Substitutions in an antibody Fv against an Acetobacter acyl-CoA synthetase

The target was an acyl-CoA synthetase from Acetobacter, possibly just one domain of it, with this sequence: MPHLFRTLGLFCATITATPALAQDTPPATSAQMYTGSMAGGQGTLKLVQTGDETFAEVSVVGDTCAGSAEGAAARHGTTWVVTTDPEYNGQSCRITFRMGAHGVIGSEEQNCAPYHNGACAFTHAQLARTAQ

The starting Fv, its heavy chain (HC) and light chain (LC) each numbered sequentially, was: VH: DVQLQESGPSLVKPSQTLSLTCSVTGDSVEIRYWSWIRKFPGNRLEYMGYVNILDQAYYNPSLKSRISITRDTSKNQYYLDLNSVTTEDTATYYCANLKKGYWGQGTLVTVSA VL: DIVLTQSPATLSVTPGNSVSLSCRASQSIGLRLHWYQQKSHESPRLLIKAANQLESGIPSRFSGSGSGTDFTLSINSVETEDFGMYFCQQTDLFTSTFGGGTKLEIK

Backbone model:
């Protein structure tokens, strides 16, 4: 999105038009991935930040079970909270990841049963930051 | 507004690879699930698969190893490759984000000698 | 593999009457069932997500119900613009499938 240019005048207020050729600069994108264990299997958390927004995908894969959820991610102190759009019965699945120095050291969930099956859940995450 | 646009050939010969591109504007390919769906003559829909934000692709078992769905986040595009096509692969192909309800307008691909 | 069976294959109705369309899953899918409408020469349009949640912009004469294996799309007082194909879709964790569709046509 182009920004409007302002001209500052000490003795005259002048409104200047933004040039039609203003540069097109996309927001910076960064990503972090954490892998390890969650309840029932191998867990993964990917956080993608574009501008001021962060989006996450959470997955768990076990021998006979699985889970996957995606949503907006927000940082609150030492936690990341992933919240899905309201889907099942108008409710959001909410996953809270506790962060330590080297990755995720725990997690809890609320209203996430529709997003996993069997013994898999997004709880008890122990995930290390991976290269990439 | 979000727009999805399929592009690629409208005619492919049997045994060749069908390759389609979905170009996305107004949203980021990197942060969403992105699917391919096709509609056969006779109005049957088939979910072909999707790619997630972890670059993991999940495919309809009926398409087995013939299908590949990939993405290029720098171009904000994702792709379908369907190998070894036959006349039974003649269909209208849609790219979509099914969770948000975004669909392309579809592109008819005919497989014919 | 989860199979969705829609019935009837064709449903003929006089505008103003109400109809119900059935979708049955080969195994329990909870609420992970969605309904689409597709008119001739258009892309599919999401009507109902998560079995019973009406999408924004969809007329209130549409409603969804059911859970587990048996699901219903209801159209109260069918209007002429409602004629076309209706599909159910399940979203189980690694794959998704569509039902075979129900054609809603004028009687």
């Amino acid at each position: 999105m182009p920004h409007l240019f302002r001209t500052l005048g000490l003795f005259c207020a002048t409104i200047t038009a933004t040039p039609a050729l203003a540069q097109d600069t996309p927001p910076a994108t960064s990503a972090q991935m954490y892998t390890g264990s969650m309840a029932g299997g191998q867990g993964t958390l990917k956080l993608v930040q574009t501008g001021d927004e962060t989006f996450a995908e959470v997955s768990v894969v076990g021998d006979t079970c699985a889970g996957s959820a995606e949503g907006a991610a927000a940082r609150h102190g030492t936690t990341w909270v992933v919240t899905t759009d309201p889907e099942y019965n108008g409710q959001s699945c909410r996953i809270t990841f506790r962060m330590g120095a080297h990755g995720v050291i725990g997690s809890e969930e609320q209203n996430c049963a529709p997003y996993h099956n069997g013994a898999c859940a997004f709880t008890h995450a122990q995930l290390a930051r991976t290269a990439q | 507004d979000v727009q999805l646009q399929e592009s690629g050939p409208s005619l492919v010969k049997p045994s060749q690879t069908l390759s389609l591109t979905c170009s996305v504007t107004g949203d980021s390919v990197e942060i969403r699930y992105w699917s391919w769906i096709r509609k056969f003559p006779g109005n049957r829909l088939e979910y072909m698969g999707y790619v997630n934000i972890l670059d993991q692709a999940y495919y309809n078992p009926s398409l087995k190893s013939r299908i590949s769905i990939t993405r290029d986040t720098s171009k904000n595009q994702y792709y379908l490759d369907l190998n070894s096509v036959t006349t039974e692969d003649t269909a209208t192909y849609y790219c979509a984000n099914l969770k948000k309800g975004y669909w392309g307008q579809g592109t008819l691909v005919t497989v014919s000698a | 593999d989860i199979v969705l069976t829609q019935s009837p294959a064709t449903l003929s109705v006089t505008p103003g009457n109400s109809v119900s369309l059935s979708c049955r899953a080969s195994q329990s899918i909870g609420l992970r069932l969605h309904w689409y409408q597709q008119k001739s020469h258009e892309s599919p349009r999401l009507l109902i997500k998560a079995a019973n949640q009406l999408e924004s912009g969809i007329p209130s004469r549409f409603s969804g119900s059911g859970s587990g294996t048996d699901f219903t799309l209801s159209i109260n007082s069918v209007e002429t613009e409602d004629f076309g194909m209706y599909f159910c879709q399940q979203t189980d964790l690694f794959t998704s499938t569509f039902g075979g569709g129900t054609k809603l046509e004028i009687k």

All structures and changes in binding described here came from prediction, and none from measurement.

The first mutant had methionine in place of HC Leu54, a CDR-H2 residue that lay against Thr44, Lys46 and Glu57 on the target's strands. It scored level with the starting design, which remained the template. Methionine reached the same three residues, so one flexible, nonpolar side chain apparently served as well as the other.

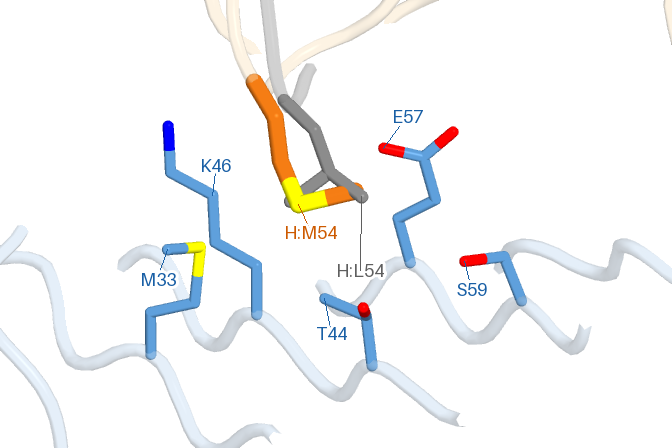
Methionine (orange) in place of HC Leu54 (gray), with target residues Thr44, Lys46 and Glu57 among those in blue. In every panel, a dashed line is a polar contact in that particular model; the text follows the consensus of the predictions, so the two can differ.

Glutamine was tried in place of LC Leu93, which touched the target's Ala66 and Asn117 from CDR-L3. The mutant was far inferior by the score, and the model could not place it on the target with confidence. With no reliable contacts to inspect, I can only infer that a polar amide was a poor replacement for leucine's hydrophobic surface.

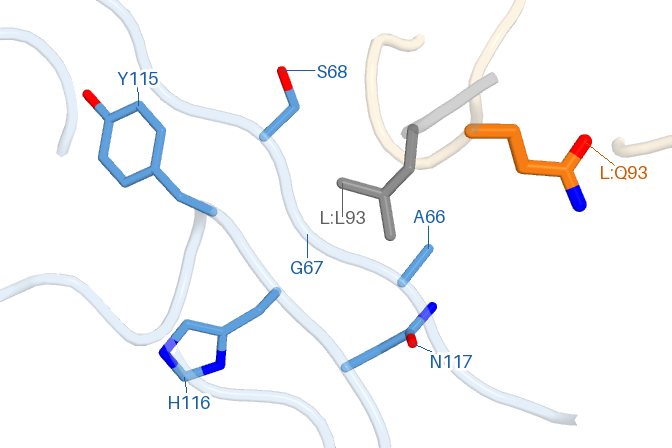
Glutamine in place of LC Leu93, laid onto the template's pose near target residues Ala66, Tyr115 and Asn117.

In CDR-L2, proline went in place of LC Ala50, which rested against Tyr88 in a target loop. By the model, this mutant was less likely to bind. Its position on the target was uncertain. Proline restricts the backbone and removes an amide hydrogen, either of which might have disturbed this short CDR.

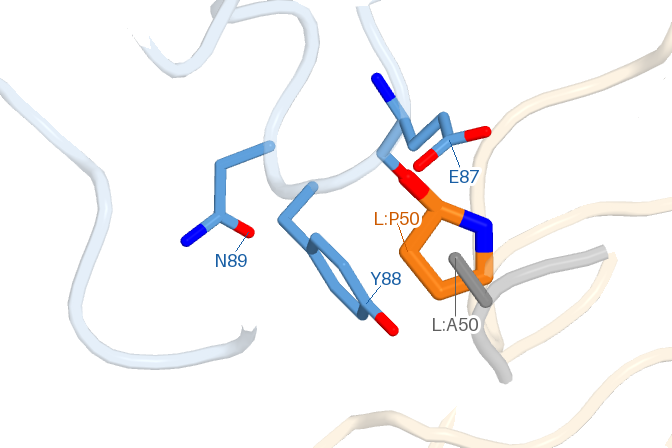
Proline in place of LC Ala50, with target residues Glu87, Tyr88 and Asn89.

Asparagine in place of HC Lys99 altered a CDR-H3 residue that formed salt bridges with the target's Glu70 and Glu87. The modelled interface deteriorated sharply, and no dependable binding arrangement emerged. Asparagine is short and neutral, so it presumably offered neither the reach nor the charge to engage those carboxylates.

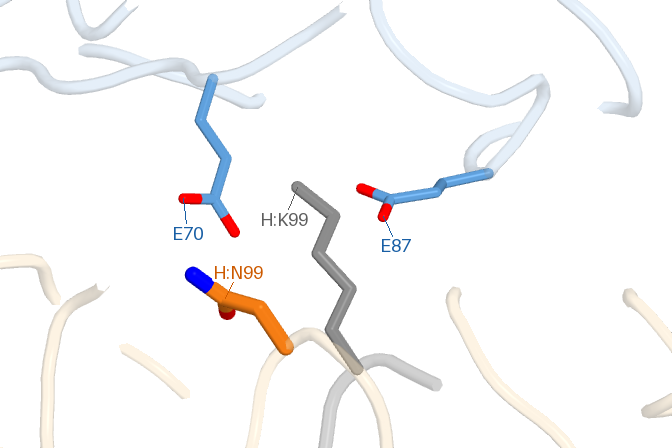
Asparagine in place of HC Lys99, with target residues Glu70 and Glu87.

Another mutant carried arginine in place of HC Tyr33. This CDR-H1 tyrosine hydrogen-bonded to the target's Glu57 and Ser68 and leaned on Glu70. The mutant scored far above the starting design and became the template. Arginine made salt bridges with both glutamates while keeping a hydrogen bond to Ser68, and that match of charge to an acidic patch was the likely source of the gain. The Fv also shifted: HC Glu30 gained a hydrogen bond to the target's Thr29, and LC Leu93 and LC Phe94 reached its Tyr115 and Ser68, respectively. A few contacts lapsed, including that of LC Leu31 with the target's Tyr88.

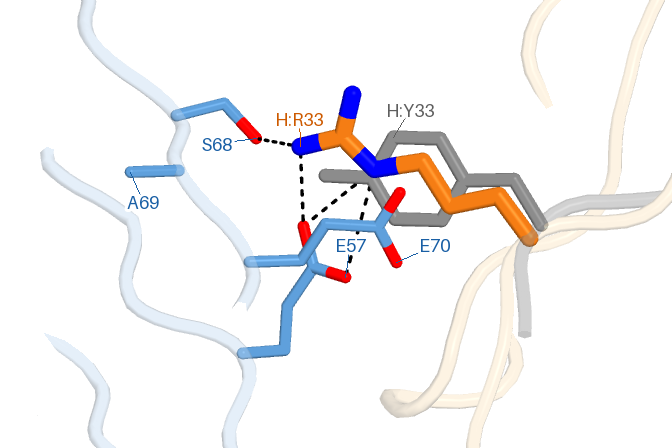
Arginine in place of HC Tyr33, with target residues Glu57, Ser68 and Glu70.

On this template, tyrosine was put in place of HC Leu54, which now nestled among the target's Met33, Thr44, Lys46 and Glu57. The result was far inferior by the score. Tyrosine held on to Lys46 alone, and across the interface LC Leu93 lost the target's Tyr115 and His116. Since methionine had been tolerated in the starting design, the site probably suited a pliable aliphatic chain better than a broad, rigid ring.

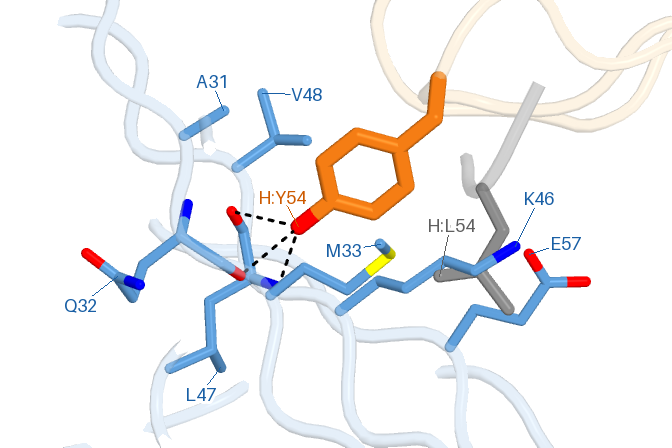
Tyrosine in place of HC Leu54, with target residues including Met33, Lys46 and Glu57.

Lysine in place of HC Arg33 changed the side chain that bridged the target's Glu57 and Glu70 and bonded to Ser68. The model rated this mutant much less likely to bind. Lysine still touched Glu70 but made neither salt bridge nor the hydrogen bond. Positive charge alone seemed insufficient: arginine's flat guanidinium can donate hydrogen bonds to several partners across a span that lysine's single amino group cannot cover.

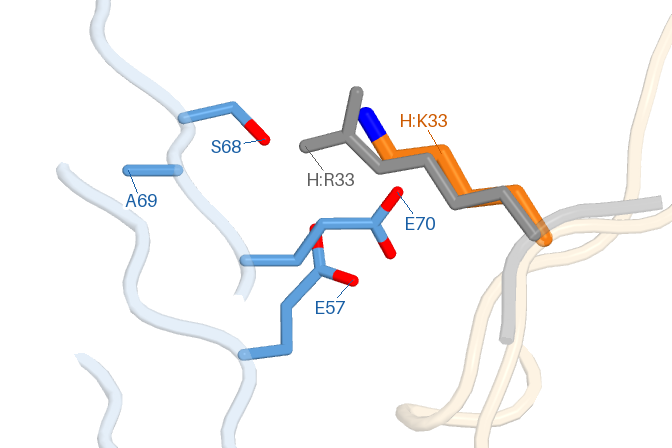
Lysine in place of HC Arg33, with target residues Glu57, Ser68 and Glu70.

Tryptophan was then introduced in place of HC Ile53, a CDR-H2 residue that contacted the target's Glu57 and hydrogen-bonded through its backbone to Lys46. The mutant scored far below the template. The indole lay against Lys46 and Glu57, but the backbone bond was gone and the Fv had moved. Although CDR-H1 picked up other contacts, HC Arg33 lost its salt bridge to the target's Glu57 and its bond to Ser68. The large ring probably pushed the binder out of register.

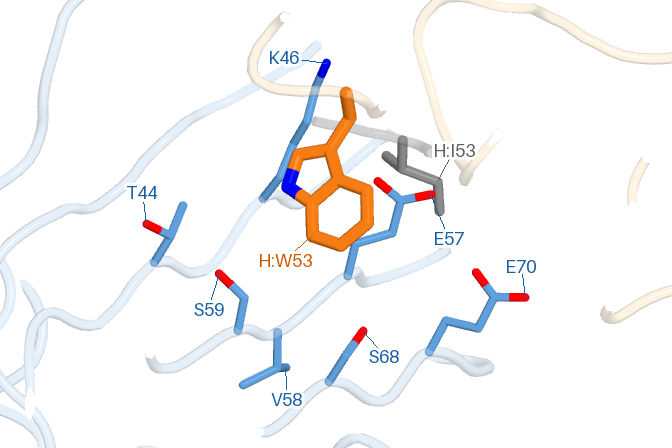
Tryptophan in place of HC Ile53, with target residues including Lys46, Glu57 and Ser68.

Glutamate in place of HC Arg32 reversed the charge of a CDR-H1 residue that only grazed the target's Phe55 and Glu70. The modelled interface deteriorated. The glutamate settled against Phe55, but HC Lys99 and HC Lys100 lost their respective salt bridges to the target's Glu87 and Asp85. An added negative charge facing an acidic surface may have weakened those nearby pairings.

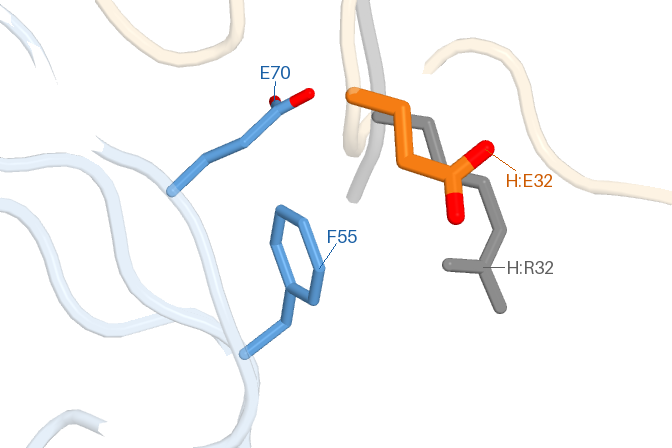
Glutamate in place of HC Arg32, with target residues Phe55 and Glu70.

Aspartate was tested in place of HC Arg33, the partner of the target's Glu57, Ser68 and Glu70. By the score, it was far inferior to the template. Its carboxylate sat close to both glutamates with none of arginine's bonds, so attraction had most likely turned to repulsion.

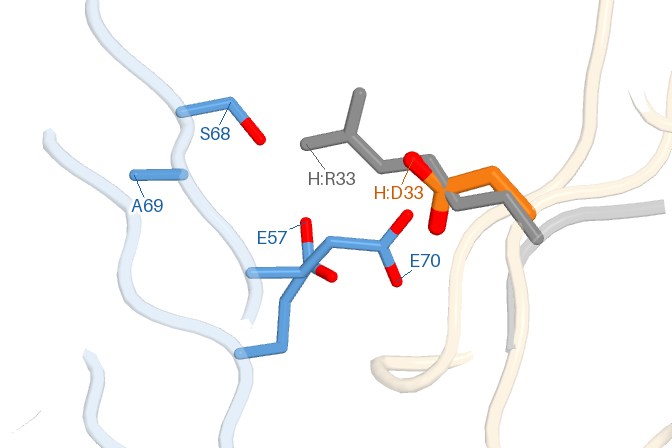
Aspartate in place of HC Arg33, with target residues Glu57, Ser68 and Glu70.

Back in CDR-L3, tryptophan went in place of LC Leu93, which in this template lay against the target's Tyr115 and His116. The mutant scored about the same and was not carried forward. Tryptophan spread over target residues Ala66 to Ser68 and Tyr115 to Asn117, and hydrogen-bonded to the Tyr115 backbone. However, HC Arg33 no longer leaned on the target's Glu70, and LC Phe94 left Ser68. There was evidently room for a large ring, but such losses may have offset its wider footprint.

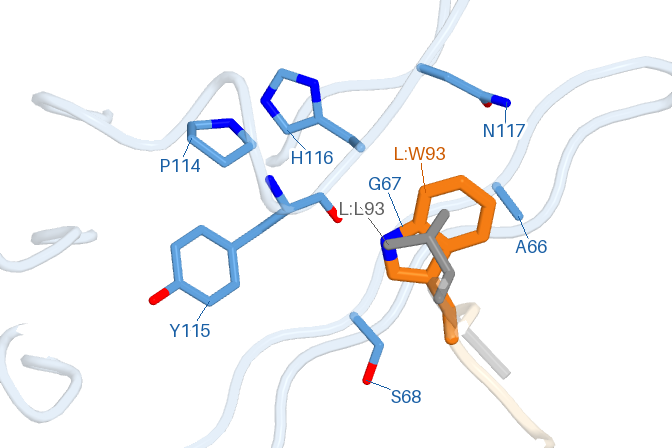
Tryptophan in place of LC Leu93, with target residues Ala66 to Ser68 and Pro114 to Asn117.

Tyrosine in place of HC Ile53 revisited the residue that met the target's Lys46 and Glu57. This mutant was much less likely to bind, by the model. Tyrosine kept the backbone bond to Lys46 and added a hydrogen bond to the target's Ser59, yet the Fv shifted and HC Arg33 again lost Glu57. Both aromatic substitutions here broke that salt bridge, suggesting that it was worth more than the local contacts a ring could add.

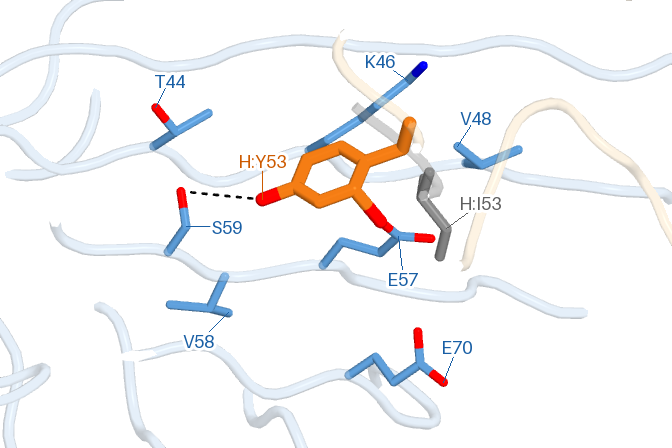
Tyrosine in place of HC Ile53, with target residues including Lys46, Glu57 and Ser59.

With alanine in place of LC Leu93, the side chain touching the target's Tyr115 and His116 was trimmed to a methyl group. The modelled interface deteriorated greatly. Alanine made no lasting contact, and the neighboring LC Phe94 lost the target's Ser68. Taken with glutamine and tryptophan, this implied that the position needed both size and hydrophobic character.

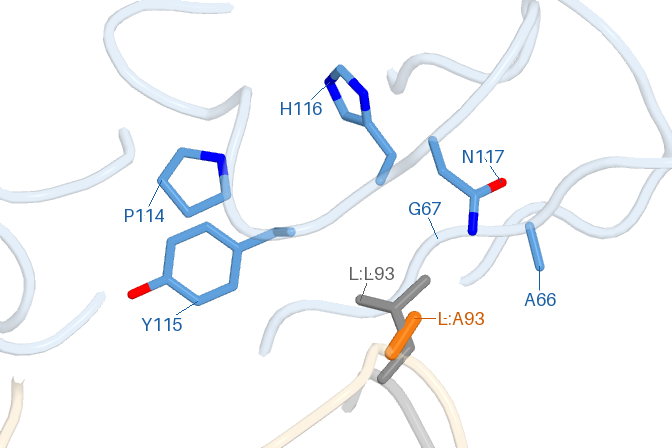
Alanine in place of LC Leu93, with target residues including Ala66, Tyr115 and His116.

Histidine was placed in CDR-H2 in place of HC Tyr58, which had no persistent contact with the target. The mutant was superior by the score and became the template, retaining HC Arg33. Histidine made no persistent contact either, and HC Arg33 actually lost its salt bridge to the target's Glu70. The contacts did not explain the gain.

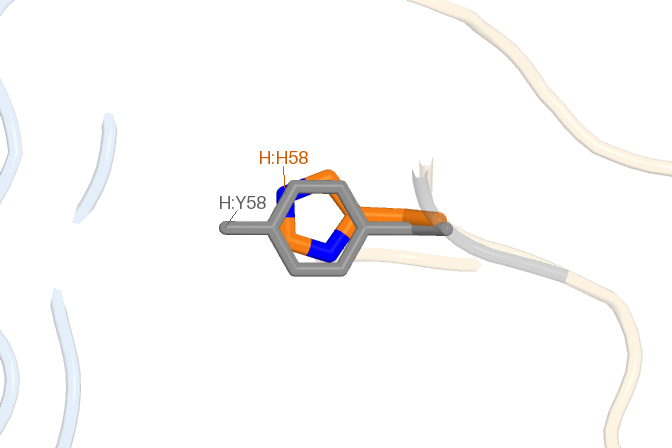
Histidine in place of HC Tyr58, with no target residue near enough to be drawn.

Threonine in place of LC Gln53 shortened a CDR-L2 side chain that brushed the target's Glu87, Asn89 and Gly90. The modelled interface was essentially unchanged, and the template stayed. Threonine still skimmed Glu87 and Gly90, and such glancing contacts probably counted for little with either residue.

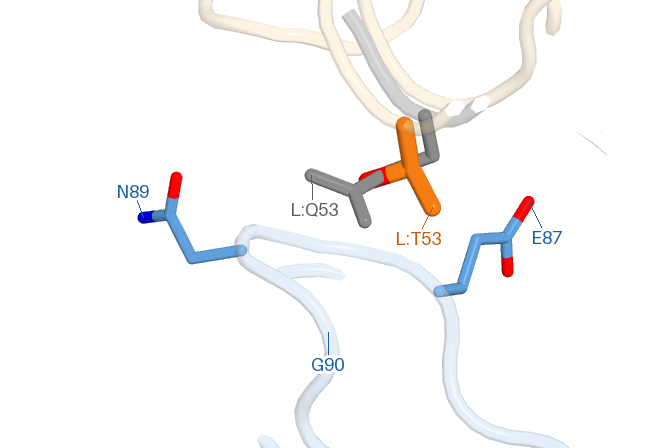
Threonine in place of LC Gln53, with target residues Glu87, Asn89 and Gly90.

In CDR-L1, aspartate went in place of LC Gly30, which made no regular contact with the target. The mutant scored on a par with the template and was not kept. Aspartate also stayed clear of the target, presumably too far away for its charge to matter.

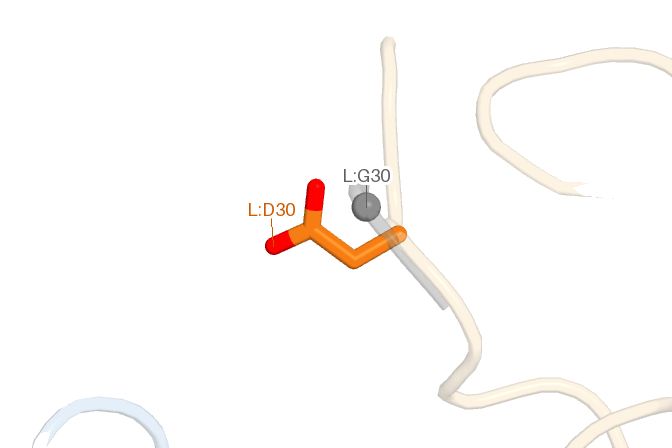
Aspartate in place of LC Gly30, with no target residue close enough to be shown.

The best design overall had arginine in place of HC Tyr33 and histidine in place of HC Tyr58. It scored far above the starting Fv, and its interface was predicted with confidence. Its sequence was: VH: DVQLQESGPSLVKPSQTLSLTCSVTGDSVEIRRWSWIRKFPGNRLEYMGYVNILDQAHYNPSLKSRISITRDTSKNQYYLDLNSVTTEDTATYYCANLKKGYWGQGTLVTVSA VL: DIVLTQSPATLSVTPGNSVSLSCRASQSIGLRLHWYQQKSHESPRLLIKAANQLESGIPSRFSGSGSGTDFTLSINSVETEDFGMYFCQQTDLFTSTFGGGTKLEIK

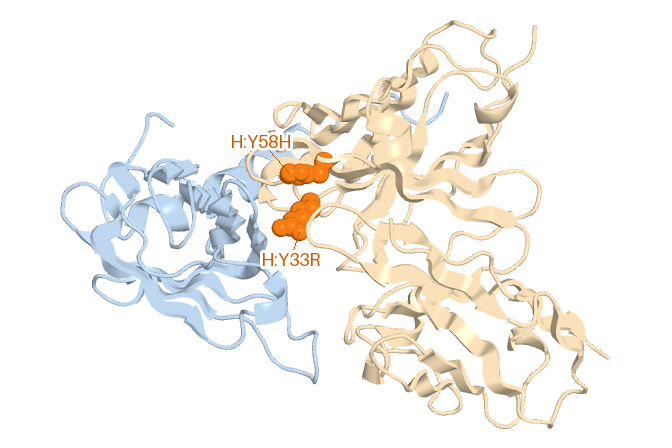
The final complex, with the target in pale blue, the Fv in pale orange and the two substituted side chains as orange spheres.

Against this target, the predictions favored basic side chains facing the acidic surface. Arginine suited HC 33 best, pairing with the target's Glu57, bonding to Ser68 and resting on Glu70, while HC Lys99 and HC Lys100 paired with its Glu87 and Asp85. They also favored aliphatic residues against the target's strands near Lys46, with isoleucine at HC 53 and leucine or methionine at HC 54. LC 93 called for a sizable hydrophobe, leucine or tryptophan, beside the target's Tyr115 and His116. Alanine was preferred to proline at LC 50, and histidine to tyrosine at HC 58, the latter for unclear reasons. The substitutions to avoid, by the model, were acids at HC 32 or 33, lysine at HC 33, a short neutral residue at HC 99, aromatic rings at HC 53 or 54, and small or polar side chains at LC 93.